Researcher: The target is hemerythrin from Paramagnetospirillum kuznetsovii: MQSIQWDPSFSVGIAKLDDDHKKLIQLINSLYEAWNLGKDGLVIGSLFDALQVYTDSHFQREEAVLLALEYDRMPQQQHAHACLVGALQNFRTRYLAGGQATKPTAEMNAFLRSWLLDHILTEDLMYRALLASPESLALFDPYRLDL

The starting design is a 76-residue minibinder: SSELAVRRFERDANLMIRVAARSSPELAEQLRQILARFKAEYERLRATMSFRDVFDRVMEYNSQLDEKYWRWFQSQ

The predicted pose of the binder on its target:
């Protein structure tokens, strides 16, 4: 089992967005476990549906924060998010076709880990310094999401 | 802009509703009712809402949708 553990270095500095990432980690780990246990395609499909729902919701919250900050790389962030959603949908189609779940392979496990961690480490950390700046913290201090 | 934030929220809410309908028409209807309340509130108050006001309402309704879906999902 290729579980992902939360690491403090994954934090983007806003508790609600960090909680989103933790929830996504939980869903990916549950998907790994369900595959390893040979759960049927309805269970696997349900986990994929939840993963897609929370991915979209997380991206919405993240983009709402970045819009409030007038983040100048917003088009790049939105494009990266669209690509990640598309990659997740393609992955689902490839490995859950015909109502049957394919047993996990090293490729499938590496995809889900990379999909989440590359999002955090390549896109989200680009705005982390902006969110952590004294100017941004002062702007958002009475408005911290779930603080 | 406020219109962009609202359009994104509505698009994502509708996607959540479509996904929910695969498994629970009842959940999908409850989610539709939450989205409808947001749209009615926004239409009524949009002329007086700042971007900060819109941001707050989008985040509040997004949290309501997420909580409803998460509670349903965990009860399965």
């Amino acid at each position: 089992m290729q579980s992902i553990q939360w690491d403090p270095s994954f934090s983007v500095g806003i508790a609600k967005l960090d909680d989103d990432h933790k929830k996504l980690i939980q869903l990916i780990n549950s998907l790994y476990e369900a595959w390893n246990l040979g759960k049927d395609g309805l269970v696997i499909g349900s986990l994929f549906d939840a993963l897609q729902v929370y991915t979209d919701s997380h991206f919405q919250r993240e983009e709402a924060v970045l819009l409030a900050l007038e983040y100048d790389r917003m088009p790049q962030q939105q494009h990266a998010h669209a690509c990640l959603v598309g990659a997740l949908q393609n992955f689902r189609t490839r490995y859950l076709a015909g109502g049957q779940a394919t047993k996990p392979t090293a490729e499938m496990n590496a995809f889900l880990r990379s999909w989440l961690l590359d999002h955090i480490l390549t896109e989200d950390l680009m705005y982390r310094a902006l969110l952590a700046s004294p100017e941004s913290l002062a702007l958002f201090d009475p408005y911290r999401l779930d603080l | 802009s406020s219109e962009l934030a609202v359009r994104r929220f509505e698009r994502d809410a509708n996607l959540m509703i479509r996904v929910a309908a695969r498994s629970s028409p009842e959940l999908a209807e409850q989610l539709r009712q939450i989205l409808a309340r947001f749209k009615a509130e926004y239409e009524r108050l949009r002329a007086t809402m700042s971007f900060r006001d819109v941001f707050d309402r989008v985040m509040e309704y997004n949290s309501q949708l997420d909580e409803k879906y998460w509670r349903w999902f965990q009860s399965q």

Where do they meet?

Modeller: On a helical face of the target. The binder's first helix lies along target D49, V53 and Q60, while its third runs from target Y143 and A64, past R61, S57 and Y54, to L27 and L47. All structures and binding effects here are computed estimates that experiments would have to confirm. Each candidate is compared with the parent sequence, the best design so far, and replaces it only by outperforming it.

Researcher: What does N62R do, in the binder's third helix?

Modeller: It comes out far behind in the prediction. Binder N62 hydrogen-bonds to target S57, Q60 and R61, and the candidate has no reliable placement on the target. A long, positive side chain beside target R61 probably brings repulsion and crowding.

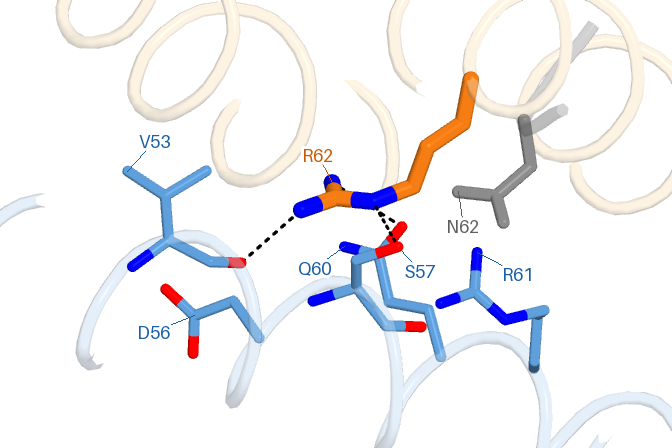
Binder mutation N62R near target S57, Q60 and R61, with the old side chain gray, the new one orange and target residues blue. Only one of the repeated predictions is pictured each time, with dashes for its possible hydrogen bonds; the text goes by what most predictions agree on, which may be fewer bonds.

Researcher: And L15M, M59Q and D66E together?

Modeller: That is a poorer predicted binder, with an uncertain pose. In the parent sequence, L15 only grazes target Q52 and D56, and M59 rests on target R61. Binder D66 forms a salt bridge with that arginine and hydrogen-bonds to target S57 and Y54. Glutamate's extra length might upset this network, but the three mutations cannot be separated.

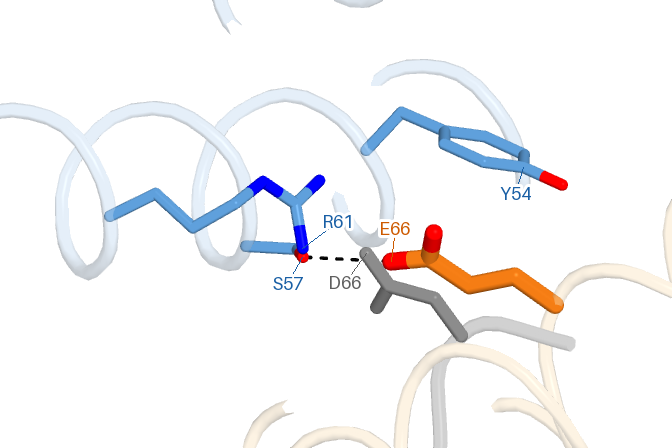
Binder mutation D66E with target Y54, S57 and R61.

Researcher: What about W70D, further along the third helix?

Modeller: It is predicted to be tolerated, without a gain, so W70 stays. The tryptophan lies against target K23, L27 and Y54. Aspartate gives up that packing but makes a salt bridge with K23 and a hydrogen bond to Y54, which plausibly compensate.

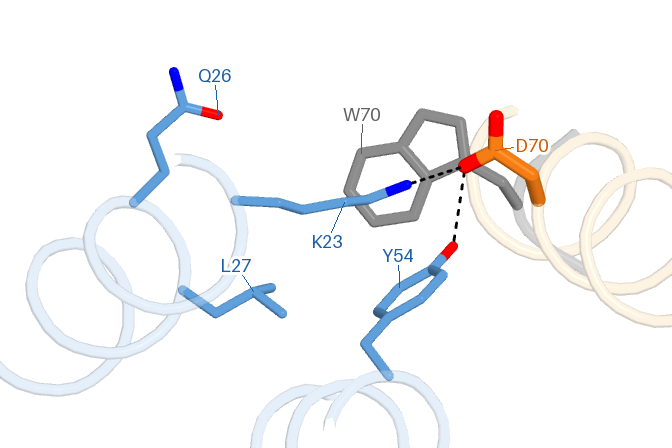
Binder mutation W70D with target K23, L27 and Y54.

Researcher: How does the combination of R52Y, M59L and F73I fare?

Modeller: It underperforms badly in silico, and no dependable complex emerges. Binder R52 lies at the fringe of target L139 and Y143, M59 contacts target R61, and F73 covers target S46, L47 and A50. Isoleucine may fill that largely nonpolar patch less well than a ring, though any of the mutations could be responsible.

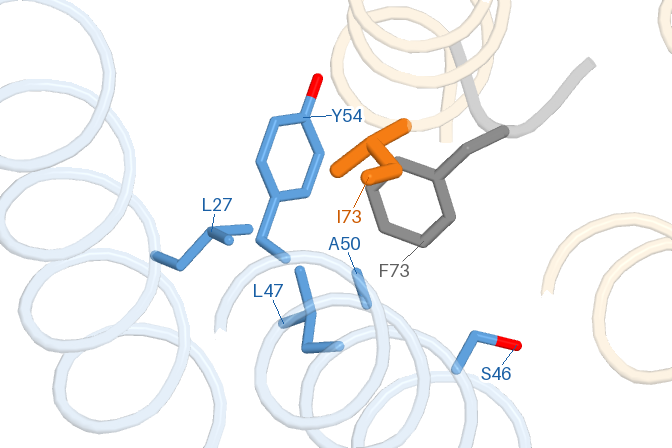
Binder mutation F73I with target L27, S46, L47 and A50.

Researcher: Suppose the mutation is W70K.

Modeller: That is predicted to impair binding, and the pose becomes uncertain. Lysine removes the ring from target L27 and Y54 and would put a positive charge near target K23. Since aspartate is tolerated here, charge seems a likelier cause than the lost ring alone.

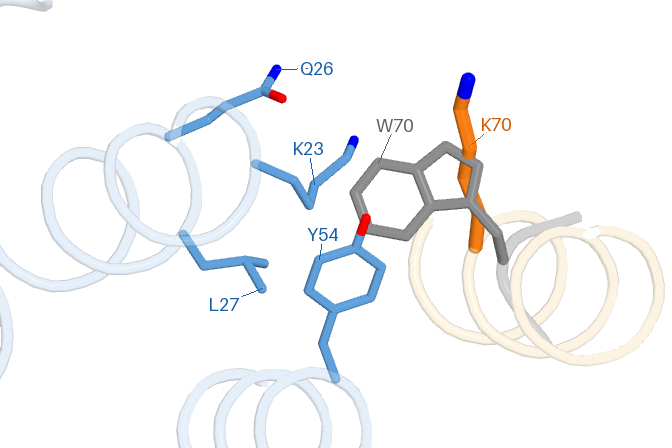
Binder mutation W70K with target K23, L27 and Y54.

Researcher: What happens with D66R?

Modeller: It is predicted to be severely damaging. There is no trustworthy pose to inspect, but reversing the charge would turn the salt bridge with target R61 into a repulsion. The larger side chain would probably also disturb the hydrogen bond to target S57.

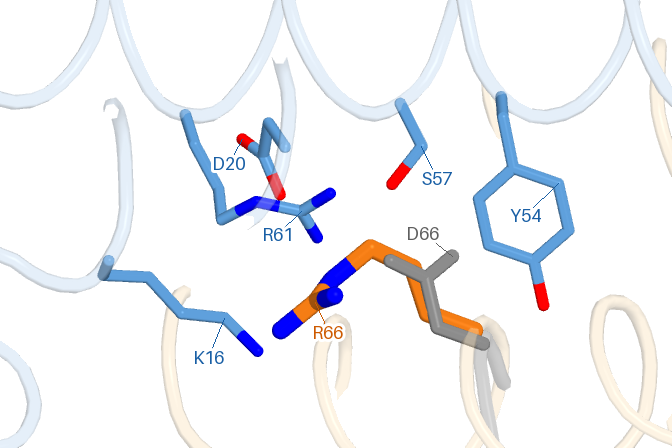
Binder mutation D66R, laid onto the parent's pose, with target K16, D20, Y54, S57 and R61.

Researcher: And Y69W, one aromatic for another?

Modeller: It comes out behind in the prediction. Binder Y69 sits against target A50 and V53, and with tryptophan the binder's position is unresolved. The double ring may be too bulky for that spot.

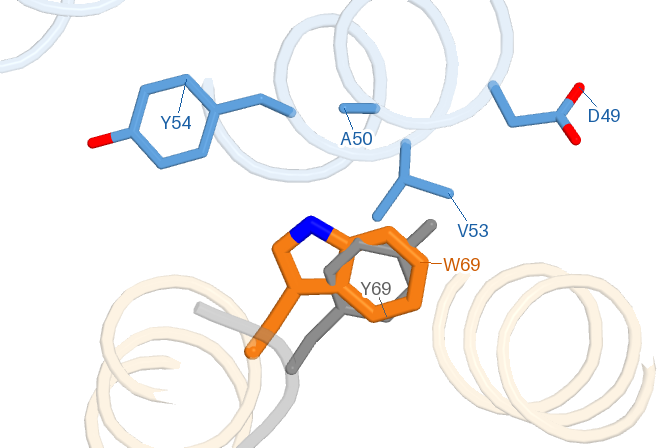
Binder mutation Y69W with target A50, V53 and Y54.

Researcher: What if L15I and M16Y, in the first helix, accompany D66R?

Modeller: The result is a much poorer predicted binder, again without a settled pose. Binder L15 has little target contact to lose, and M16 leans on target V53. D66R alone already causes a large drop, so this says little about the other two mutations.

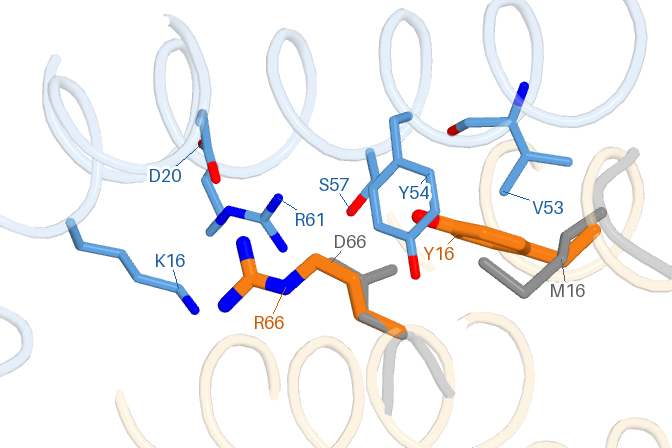
Binder mutations D66R and M16Y, laid onto the parent's pose, with target V53, Y54, S57 and R61.

Researcher: How about N62Q?

Modeller: It is predicted to improve binding and becomes the parent sequence. Glutamine loses the hydrogen bond to target R61, but keeps those to S57 and Q60, reaches the backbone of S57 and packs against Q60. One extra methylene seems to give a closer fit without arginine's charge.

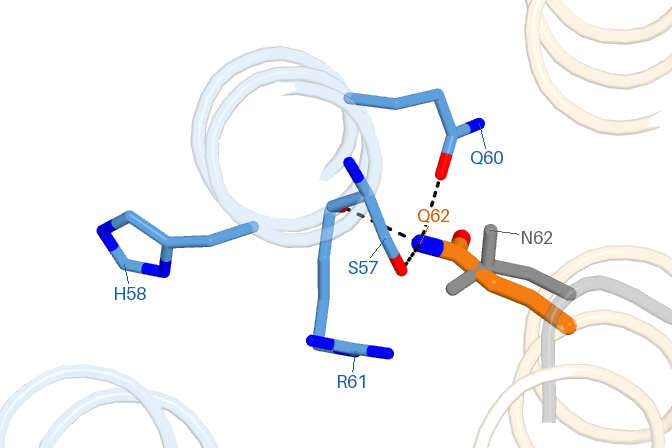
Binder mutation N62Q with target S57, Q60 and R61.

Researcher: And Q62M at that same position?

Modeller: It comes out level in the prediction, so Q62 is kept. Methionine gives up the hydrogen bonds and lies against target Q60 and R61, while binder R8 and F9 gain contact with Q60. This suggests that an uncharged side chain of suitable length matters more than those particular bonds.

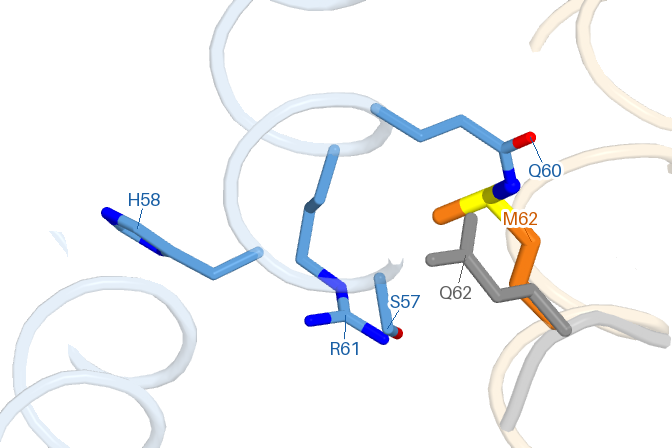
Binder mutation Q62M with target S57, Q60 and R61.

Researcher: What does M16T do in the first helix?

Modeller: It strongly outperforms the parent sequence in silico and is carried forward. Threonine contacts target V53 just as methionine does, and binder D12 gains a hydrogen bond to the backbone of target S57. The smaller side chain may let the helix settle closer, but the contacts don't fully explain so large a gain.

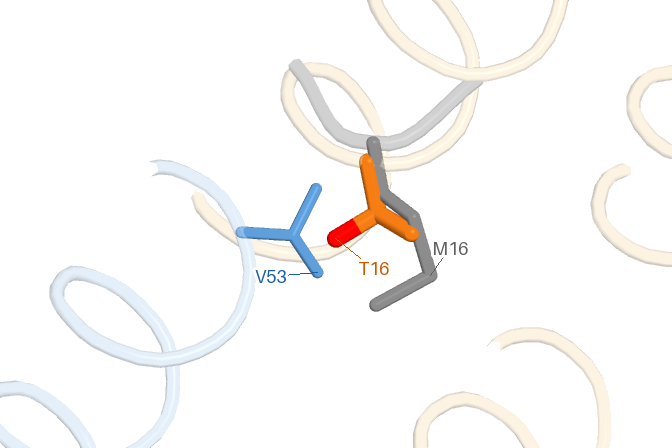
Binder mutation M16T with target V53.

Researcher: Take D12S, S23G and M59F together.

Modeller: The set is predicted to be advantageous, and all three enter the parent sequence. Binder S12 trades the bond to target S57 for one to target D56, and removing a negative charge near that aspartate may help. Binder G23 loses a marginal contact with target D49. Binder F59 keeps methionine's contacts with target R61 and Y143 and adds K16. Elsewhere, binder E67 gains a salt bridge with target K23, and the hydrogen bond to target Q60 passes from binder Q62 to R8. No single mutation can be credited.

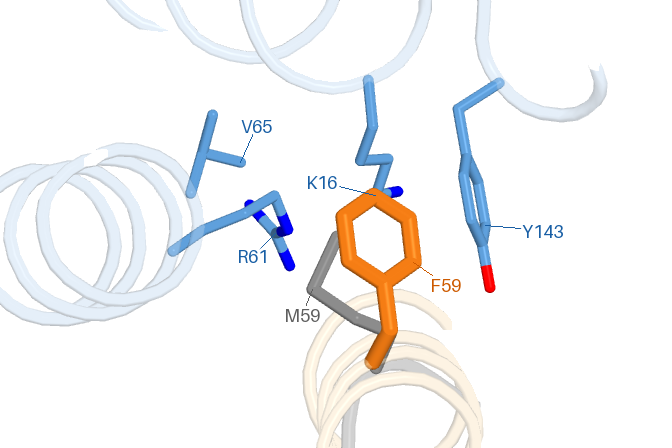
Binder mutation M59F with target K16, R61, V65 and Y143.

Researcher: What follows from S12T?

Modeller: Predicted binding is essentially unchanged, and S12 remains. Threonine keeps the hydrogen bond to target D56 and adds packing against D56 and S57. Meanwhile, binder R8 exchanges its hydrogen bonds to target Q60 for a salt bridge with D56. Either small hydroxyl side chain appears to suit the position.

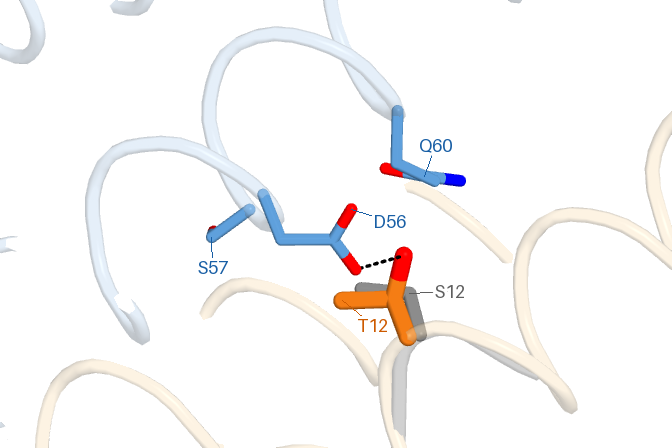
Binder mutation S12T with target D56, S57 and Q60.

Researcher: And S12G with F55L and F73D?

Modeller: That candidate falls far behind in the prediction. Glycine loses the hydrogen bond to target D56. Binder F55 nestles among target A64, V65, F140 and Y143, whereas leucine only brushes A64 and A68. Binder F73 covers target L27, S46, L47 and A50, while aspartate hardly reaches A50. Stripping both nonpolar patches is a plausible cause, though each mutation's share is unknown.

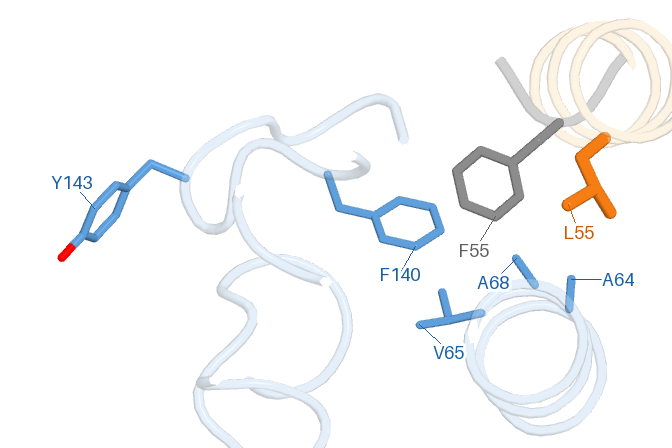
Binder mutation F55L with target A64, V65, A68, F140 and Y143.

Researcher: What about F59M, restoring the original residue?

Modeller: It performs about equally in silico, and the parent sequence keeps F59. Methionine holds on to target R61 but loses K16 and Y143. The ring therefore looks dispensable, hinting that the earlier gain owes more to D12S or S23G.

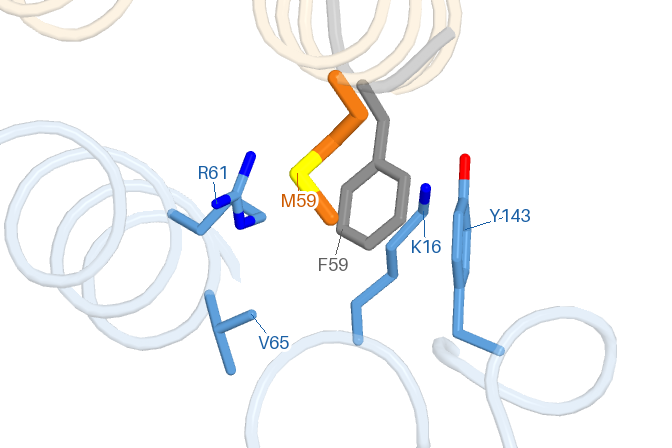
Binder mutation F59M with target K16, R61 and Y143.

Researcher: How does the neighbouring V58I fare?

Modeller: It is predicted to be tolerated but no better, so it is not adopted. Valine and isoleucine both just skim target Q60, leaving an extra carbon little to do. Binder R8 again shifts toward target D56, a change that recurs across unrelated mutations and probably reflects a flexible side chain.

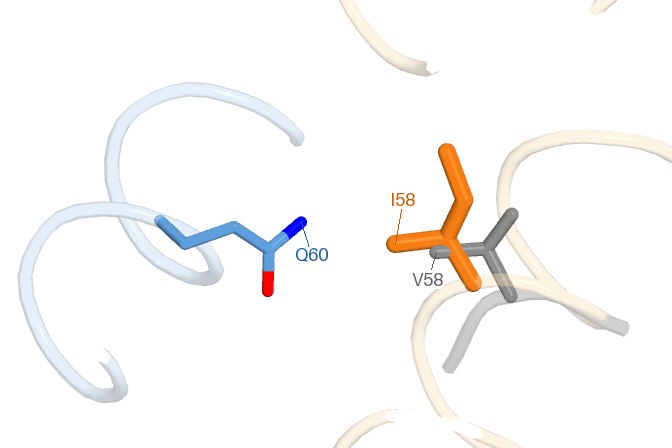
Binder mutation V58I with target Q60.

Researcher: And F59L?

Modeller: It is neither a better nor a poorer predicted binder, and F59 stays. Like methionine, leucine retains only the contact with target R61, which seems to be enough. Although the parent sequence differs, this points toward R52Y or F73I as the trouble in the earlier candidate containing M59L.

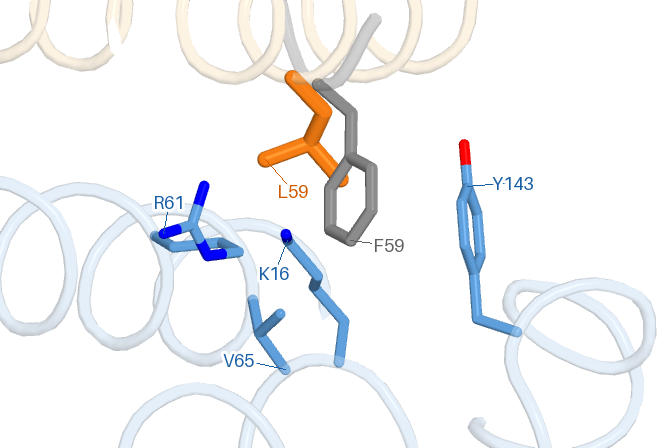
Binder mutation F59L with target K16, R61 and Y143.

Researcher: Which design is best overall?

Modeller: The one carrying D12S, M16T, S23G, M59F and N62Q. It is a far better predicted binder than the starting design, with a confidently modelled interface: SSELAVRRFERSANLTIRVAARGSPELAEQLRQILARFKAEYERLRATMSFRDVFDRVFEYQSQLDEKYWRWFQSQ

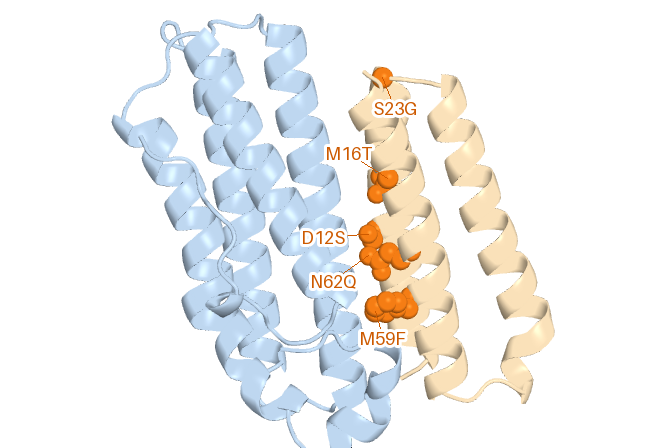
The whole final complex, with the target pale blue, the binder pale orange and side chains that differ from the start as orange spheres.

Researcher: So what does this target want from a binder?

Modeller: The predictions favor a third helix with aromatic contacts at both ends and a polar centre. Binder F55 lies by target A64, V65 and F140, and F73 by target L27, L47 and A50, although both are changed only in combinations. Between them, the preference is for aspartate at binder 66, facing target R61 and S57, and uncharged glutamine or methionine at 62. Tyrosine suits binder 69, tryptophan or aspartate suits 70, and phenylalanine, methionine or leucine serves at 59.

On the first helix, the predictions favor threonine over methionine at 16, against target V53, and accept serine or threonine at 12, beside target D56. Binder R8 and R22 supply salt bridges to target E63 and D49, but their importance is untested. The things to avoid are positive charge at binder 62, 66 or 70, near target R61 and K23, a bulkier ring at 69, and probably smaller side chains in place of F55 and F73.